Q: The target is a DUF6984 domain-containing protein from Moraxella, possibly just one domain of it: MKQSLSPPRLLSECELRLIKYLLGMCQLPFKLDLSISQTFVVELLDDGGMGSMQFLRECRHKRLYGKPLIEVTTFDTDGRKVFLELSVDEDGYLYELDSFTTDFKALKAPLGTTFIFEDIFIYE

The starting nanobody, numbered sequentially along its chain, is: DVQLVESGGGLVQPGGSLRLSCAASESIDSYNRMAWYRQGPGEQRELVAVILIYGITYYADSVKGRFTISRDNAKNMVYLLMSNLRPEDTAVYYCNRGRIGPWGQGTQVTVSS

Computed backbone of the complex, before any changes:
Amino acid sequence: MKQSLSPPRLLSECELRLIKYLLGMCQLPFKLDLSISQTFVVELLDDGGMGSMQFLRECRHKRLYGKPLIEVTTFDTDGRKVFLELSVDEDGYLYELDSFTTDFKALKAPLGTTFIFEDIFIYE
Amino acid sequence: DVQLVESGGGLVQPGGSLRLSCAASESIDSYNRMAWYRQGPGEQRELVAVILIYGITYYADSVKGRFTISRDNAKNMVYLLMSNLRPEDTAVYYCNRGRIGPWGQGTQVTVSS
Repeated sequence: MKQSLSPPRLLSECELRLIKYLLGMCQLPFKLDLSISQTFVVELLDDGGMGSMQFLRECRHKRLYGKPLIEVTTFDTDGRKVFLELSVDEDGYLYELDSFTTDFKALKAPLGTTFIFEDIFIYE
Repeated sequence: DVQLVESGGGLVQPGGSLRLSCAASESIDSYNRMAWYRQGPGEQRELVAVILIYGITYYADSVKGRFTISRDNAKNMVYLLMSNLRPEDTAVYYCNRGRIGPWGQGTQVTVSS
């Protein structure tokens, strides 16, 4: 299986605000190698950009999903709902922001542009 | 490590039906979402259907009305019922809760006359 990924980049201002907001609500522990503002991500480009991204860290083994921390419903600028899940890997380090839009088509604007949330579910 | 095993693929004529199954090695009761993805020849993997824990579903436009995702939390199973299959549905189908591993081997669906 081959997955299309963006080049590594830092979070945009809107994305950074979003991620900090989500991390601030988490009840389960998570780890970061670097501050979130210094953490590189890669976008998962499946189906043309619904906003999913993986948080990079130096790791000598293939990183695997561990568990979810928080889920929220947010919105794109066109009013579509966007479902988000933030997770850690098997070692407890911040792993992935999973995102999908209700029609499975690309975002119109970066995640966090609307900064409106509902259906917040915090894992404990 | 969680393991996902897809099955139920095969060769089918246009207009036919298949039911794909996904067996999880651990409980899916705690997962809000489960999903099916597919990857056609030379294509990127695409999201096909999502089911949330309380039964709300979403589908790609290309499969709406033809595919139905369901989940059986008691059996740790996720299903994709595919009907009125078309050649463009030919792909390896994968189940997952997200986009980044672990991925199973997938199950091949081939629709050809």

Where does it sit?

A: It lies across the target's strands and nearby loops. Binder CDR2 and framework residues cover a hydrophobic patch at target F83, F100 and F104, while CDR1 and CDR3 meet acidic target residues E71, E85, E96 and D98. All structures and binding outcomes here are computed, and none has been measured.

Q: With that design as the reference, what does S30G/G98S/R99K do to target engagement?

A: It probably strengthens it. In CDR3, binder R99 rests against target L44 and hydrogen-bonds to S52. K99 keeps both contacts and adds salt bridges to target D47 and D98, suggesting that lysine fits this acidic spot well. Binder S98 gains a hydrogen bond to target R63, while position 30 in CDR1 stays peripheral. No substitution can take sole credit, and this candidate becomes the reference.

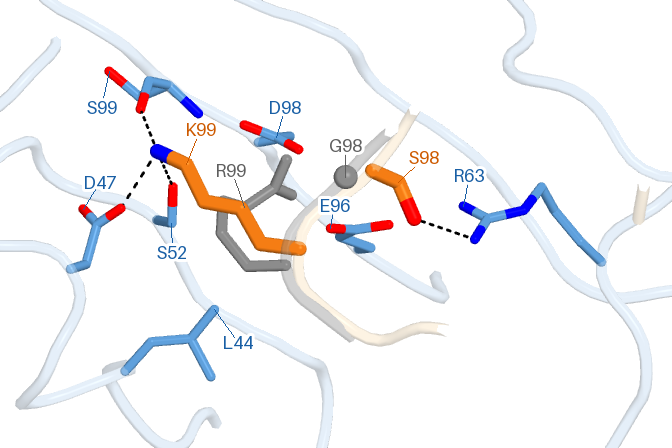
R99K and G98S near target D47, S52, R63 and D98, with old side chains gray, new ones orange and target residues blue. Each close-up shows one of several predicted models, with close polar atoms joined by dashes; only those that persist from model to model count as bonds in the text.

Q: Would ordering Y58S/K99L/I100V give me a better binder?

A: No, a far worse one is predicted. In CDR2, binder Y58 spans target F83, F100, T102 and F104, but serine reaches only F104. Leucine cannot make K99's salt bridges, V100 loses target E96, and the pose shifts.

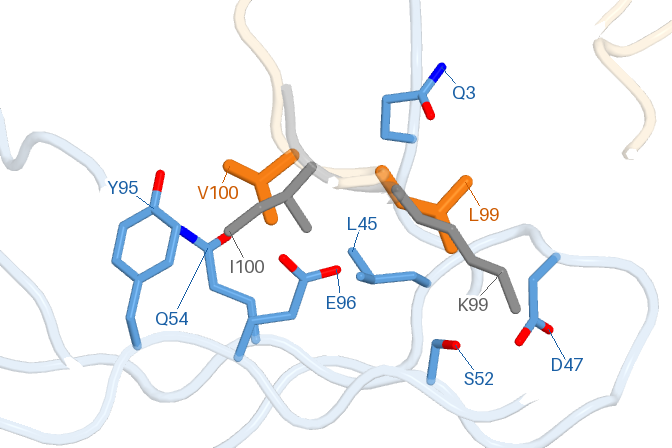
K99L and I100V with target L45, D47, Q54, Y95 and E96.

Q: Would dropping R97W/S98I/P102V from the panel mean missing a better binder?

A: No, predicted binding falls sharply. In CDR3, tryptophan gives up R97's salt bridge to target E85 and finds no steady partner. Isoleucine touches target D98 but cannot replace the serine's hydrogen bond to R63. Binder position 102 makes no lasting contact either way.

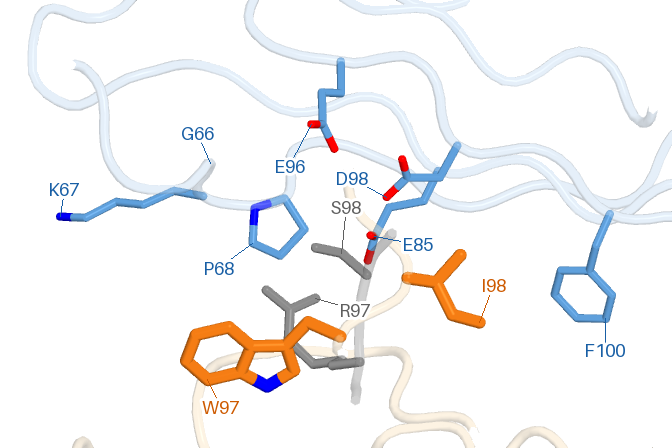
R97W and S98I with target P68, E85 and D98.

Q: Is binding enhanced by Y31W/K99S/I100L?

A: No, it is predicted to diminish. Serine at 99 hydrogen-bonds to target D98 but forfeits the salt bridges, a plausible cost. In CDR1, W31 loses the tyrosine's contact with target K67, while binder L100 trades target Y95 for L44.

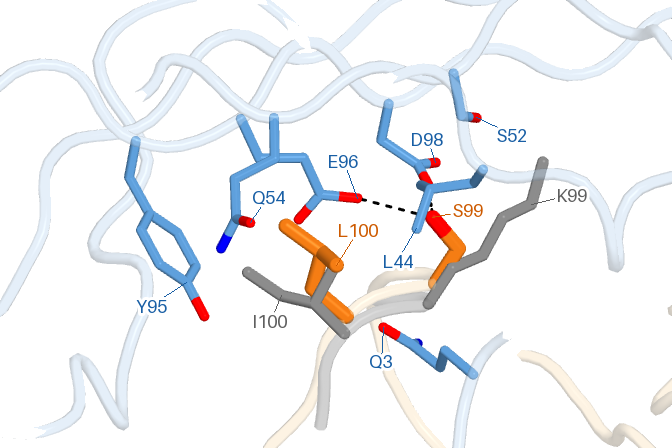
K99S and I100L with target L44, Y95, E96 and D98.

Q: Predict the consequence of G30D/V50I/Y58F for engagement.

A: Probably weaker engagement. Binder I50 and F58 keep their predecessors' contacts with the hydrophobic patch, and D30 only grazes target Y123. Elsewhere, binder R33 loses touch with target E85, but the substituted residues' own contacts don't explain the decline.

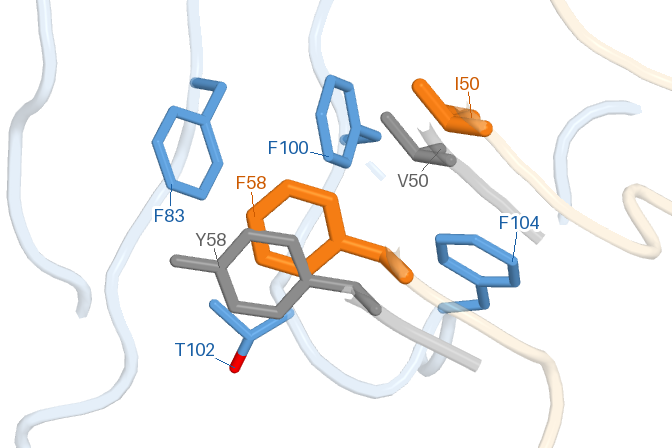
Y58F and V50I with target F83, F100, T102 and F104.

Q: Would G30F/Y58W/S98T be an improvement to order?

A: No, it is expected to be much worse. Binder W58 reaches target K81 but leaves F100 and F104, and the pose shifts, so the larger ring may not fit. T98 loses the hydrogen bond to target R63, and F30 remains marginal.

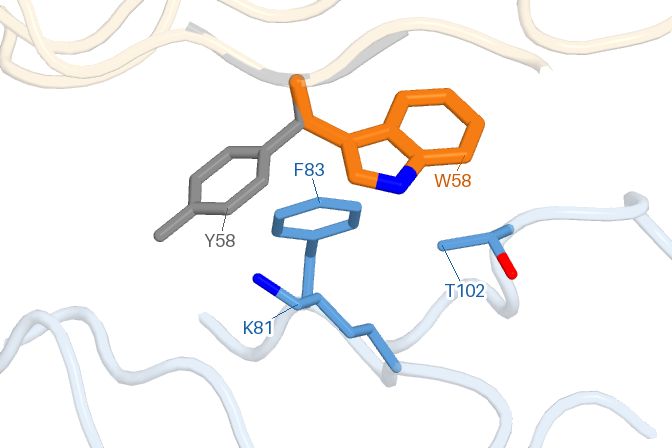
Y58W with target K81, F83 and T102, the old binder laid onto the new pose.

Q: If I skip G30S/Y58F/S98K, do I miss a better binder?

A: No, modelled binding declines. Binder F58 preserves the ring's contacts, and S30 hardly meets the target. K98 lies against target Y65 instead of bonding to R63, which may contribute.

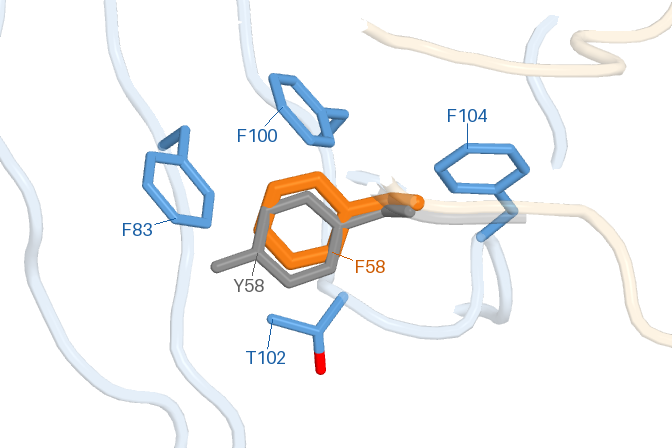
Y58F with target F83, F100, T102 and F104.

Q: Does R33Y/S98Y/I100Y enhance binding?

A: No, a large loss is predicted. In CDR1, Y33 still touches target E85 and F100 but lacks the arginine's salt bridge to D98. Y98 only brushes the surface. Binder Y100 gains hydrogen bonds to the target backbone at V42, L44 and S52 through Q54, so added contacts at one position need not improve the whole.

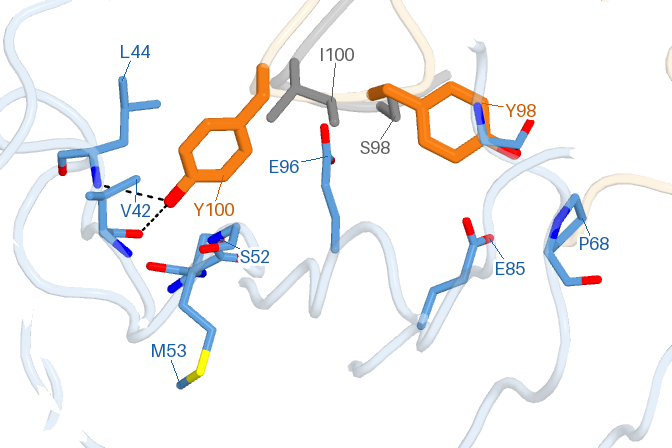
I100Y and S98Y with target V42, L44, S52, Q54 and E96.

Q: What does R33K/R97P/P102A do to engagement?

A: It probably weakens it. Binder K33 keeps the salt bridge to target D98 but loses contact with E85. Proline removes R97's salt bridge to that same glutamate, a likely penalty, and A102 merely skims target L64.

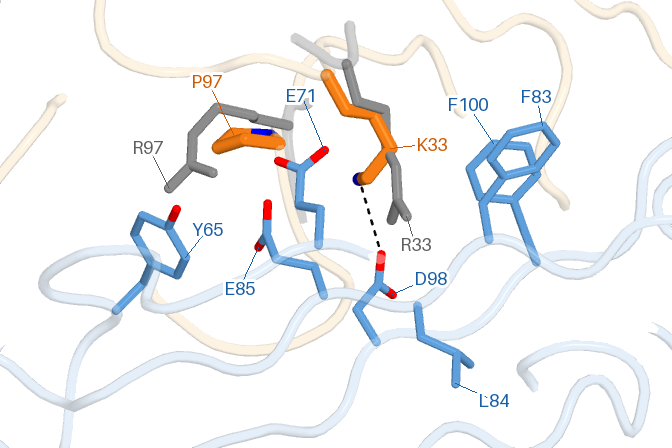
R33K and R97P with target E85, D98 and F100.

Q: Would ordering I56T/Y58F/I100L give me a better binder?

A: Yes, according to the prediction. Binder L100 keeps target Q54, Y95 and E96, adds L44, and hydrogen-bonds to E96 through its backbone. Its neighbors K99 and G101 gain backbone bonds to target E96 and R63, suggesting a better-seated CDR3. F58 retains the tyrosine's contacts, and position 56 in CDR2 has no steady partner. Y58F and I100L also occur in losing candidates, so the gain belongs to the combination, which becomes the reference.

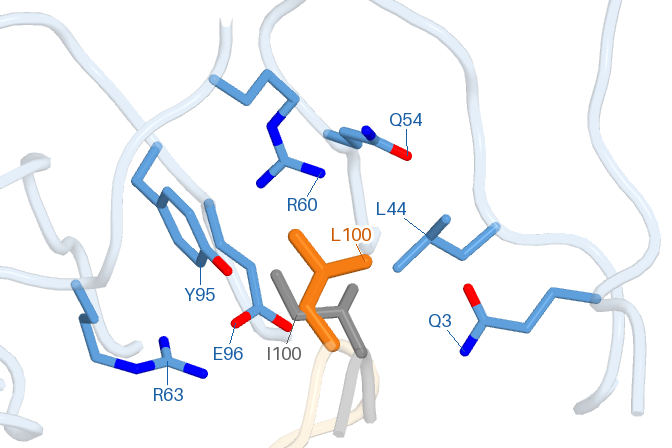
I100L with target L44, Q54, Y95 and E96.

Q: Would leaving out S98R/L100G/G101T cost me a better binder?

A: No, predicted binding drops steeply. Glycine at 100 keeps the backbone bond to target E96 but has no side chain to lay against L44, Q54 and Y95. Binder R98 loses the serine's hydrogen bonds to target R63 and E96, and T101 loses its backbone bond to R63.

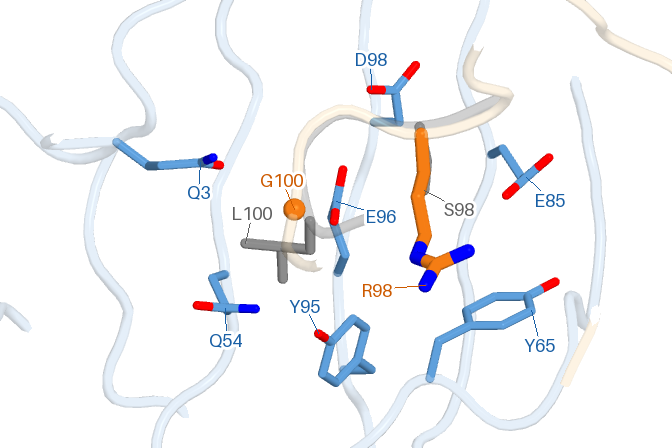
L100G and S98R with target Q54, Y95, E96 and D98.

Q: Is binding enhanced by Y31W/S98G/K99F?

A: No, it is predicted to be greatly diminished. Binder F99 still touches target L44 and D47, but its uncharged ring cannot pair with D47 or D98. G98 lacks the serine's hydrogen-bonding hydroxyl, and W31 again loses target K67.

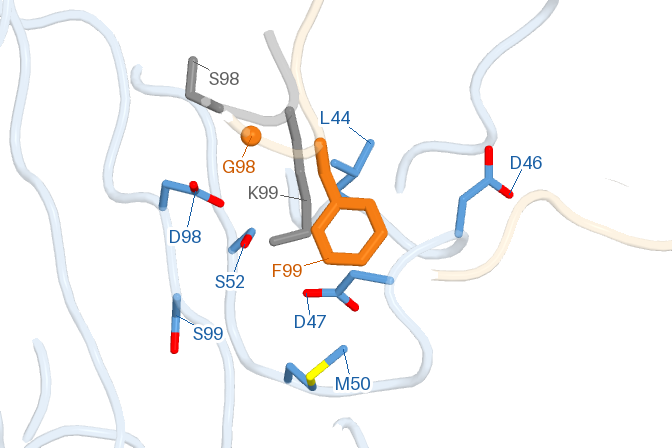
K99F and S98G with target L44, D47, S52 and D98.

Q: Predict the effect of F58H/S98Y/L100F on engagement.

A: Probably far weaker engagement. Binder H58 loses target T102 and puts a more polar ring on the hydrophobic patch. Y98 swaps hydrogen bonds for contact with target Y65. The new ring at binder position 100 reaches target L5 and M53 but loses Y95 and the backbone bond to E96, perhaps because its bulk displaces the loop.

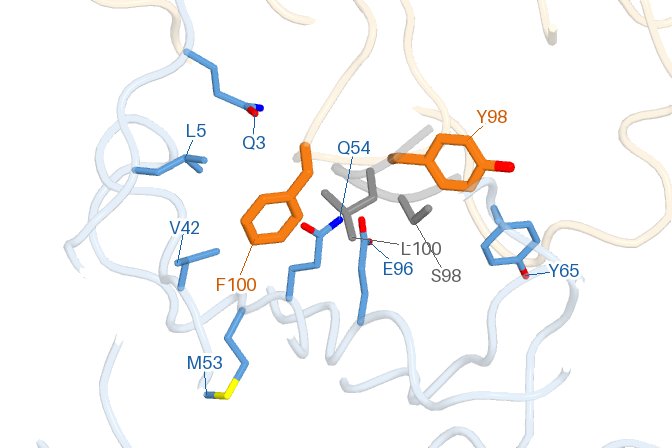
L100F and S98Y with target L5, M53, Q54, Y65 and E96.

Q: Would N32D/R33H/R97K be a better binder to order?

A: No, it is predicted to be far worse, and no reliable pose emerges. In the reference, binder N32 hydrogen-bonds to target E71, R33 pairs with E85 and D98, and R97 pairs with E85. Aspartate may repel E71 and histidine is mostly uncharged, but these are inferences from the old contacts alone.

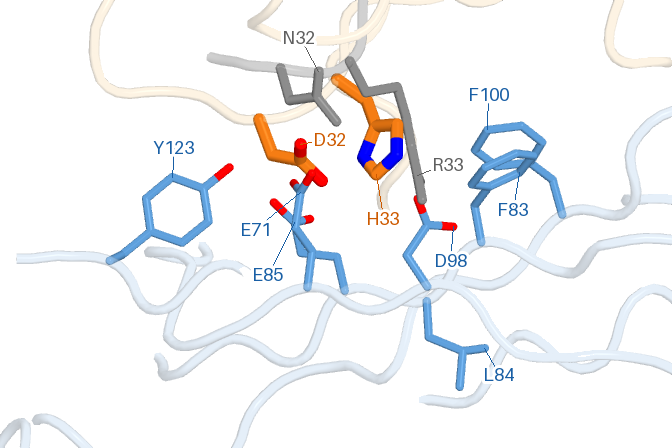
R33H and N32D with target E71, E85, D98 and F100.

Q: Would dropping S98V/K99R/G101L mean missing a better binder?

A: No, computed binding declines greatly. Binder R99 keeps the salt bridges to target D47 and D98 but loses the lysine's backbone hydrogen bonds. V98 and L101 also lose their predecessors' bonds to target R63. Positive charge at 99 apparently isn't enough.

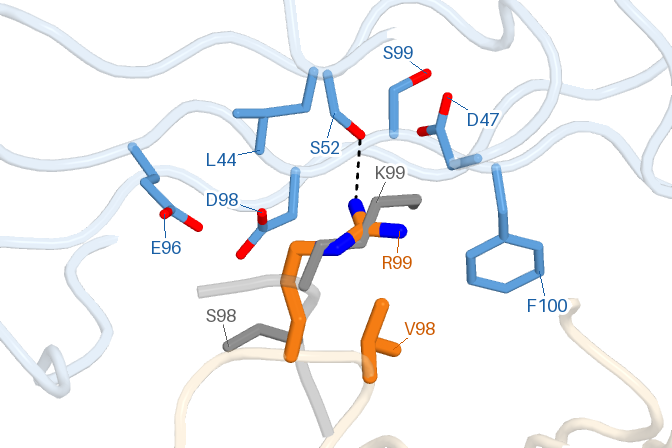
K99R and S98V with target D47, S52, E96 and D98.

Q: Does D29A/I53S/Y54D enhance binding?

A: Yes, it is predicted to. Position 29 in CDR1 and positions 53 and 54 in CDR2 make no steady target contact before or after, so direct contacts don't explain the gain. The effect may be indirect: binder R33 gains a salt bridge to target E71, and Y31 and R97 settle against P68, though some other contacts disappear. This becomes the reference.

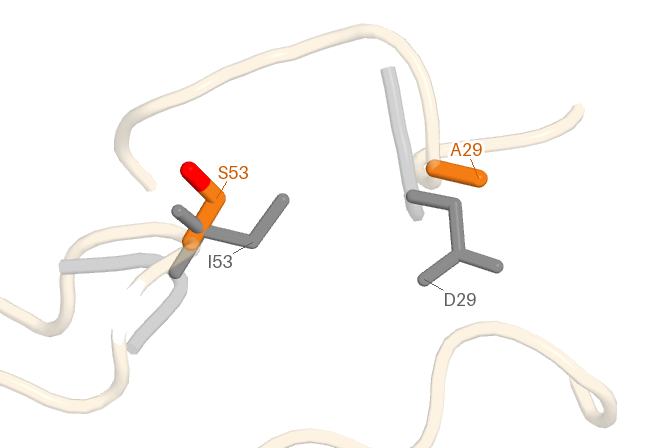
D29A and I53S, with no target residue close enough to be drawn.

Q: Which design is best overall?

A: That one, carrying D29A/S30G/I53S/Y54D/I56T/Y58F/G98S/R99K/I100L. It is predicted to bind far better than the start, with a confidently modelled interface. Its sequence is: DVQLVESGGGLVQPGGSLRLSCAASESIAGYNRMAWYRQGPGEQRELVAVILSDGTTFYADSVKGRFTISRDNAKNMVYLLMSNLRPEDTAVYYCNRSKLGPWGQGTQVTVSS

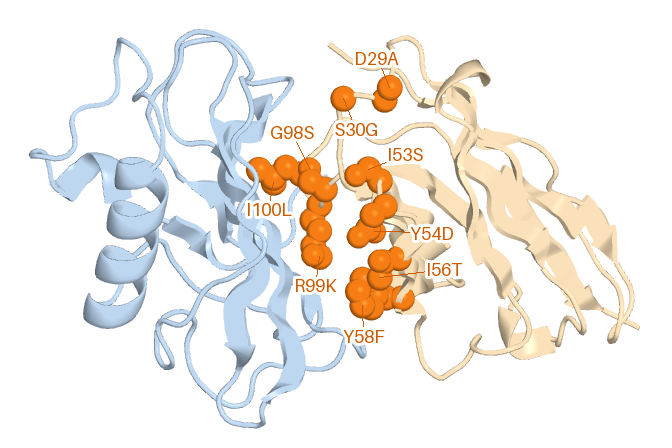
The final complex, with the target pale blue, the binder pale orange and side chains that differ from the start as orange spheres.

Q: What does this target want from a binder?

A: The predictions favor polar and positive partners for its acidic residues: binder N32 at target E71, R33 at E71 and D98, R97 at E85, and K99 between D47 and D98. They favor a small hydrogen-bonding serine at binder 98 and a medium aliphatic residue such as leucine at 100, against target Q54, Y95 and E96. The target's F83, F100 and F104 patch suits phenylalanine or tyrosine at binder 58, supported by L47, V50 and L52.

The predictions disfavor combinations that remove those positive charges, replace S98, put glycine or an aromatic ring at 100, or put serine, histidine or tryptophan at 58. Every candidate changes several residues at once, so each single-position preference remains an inference.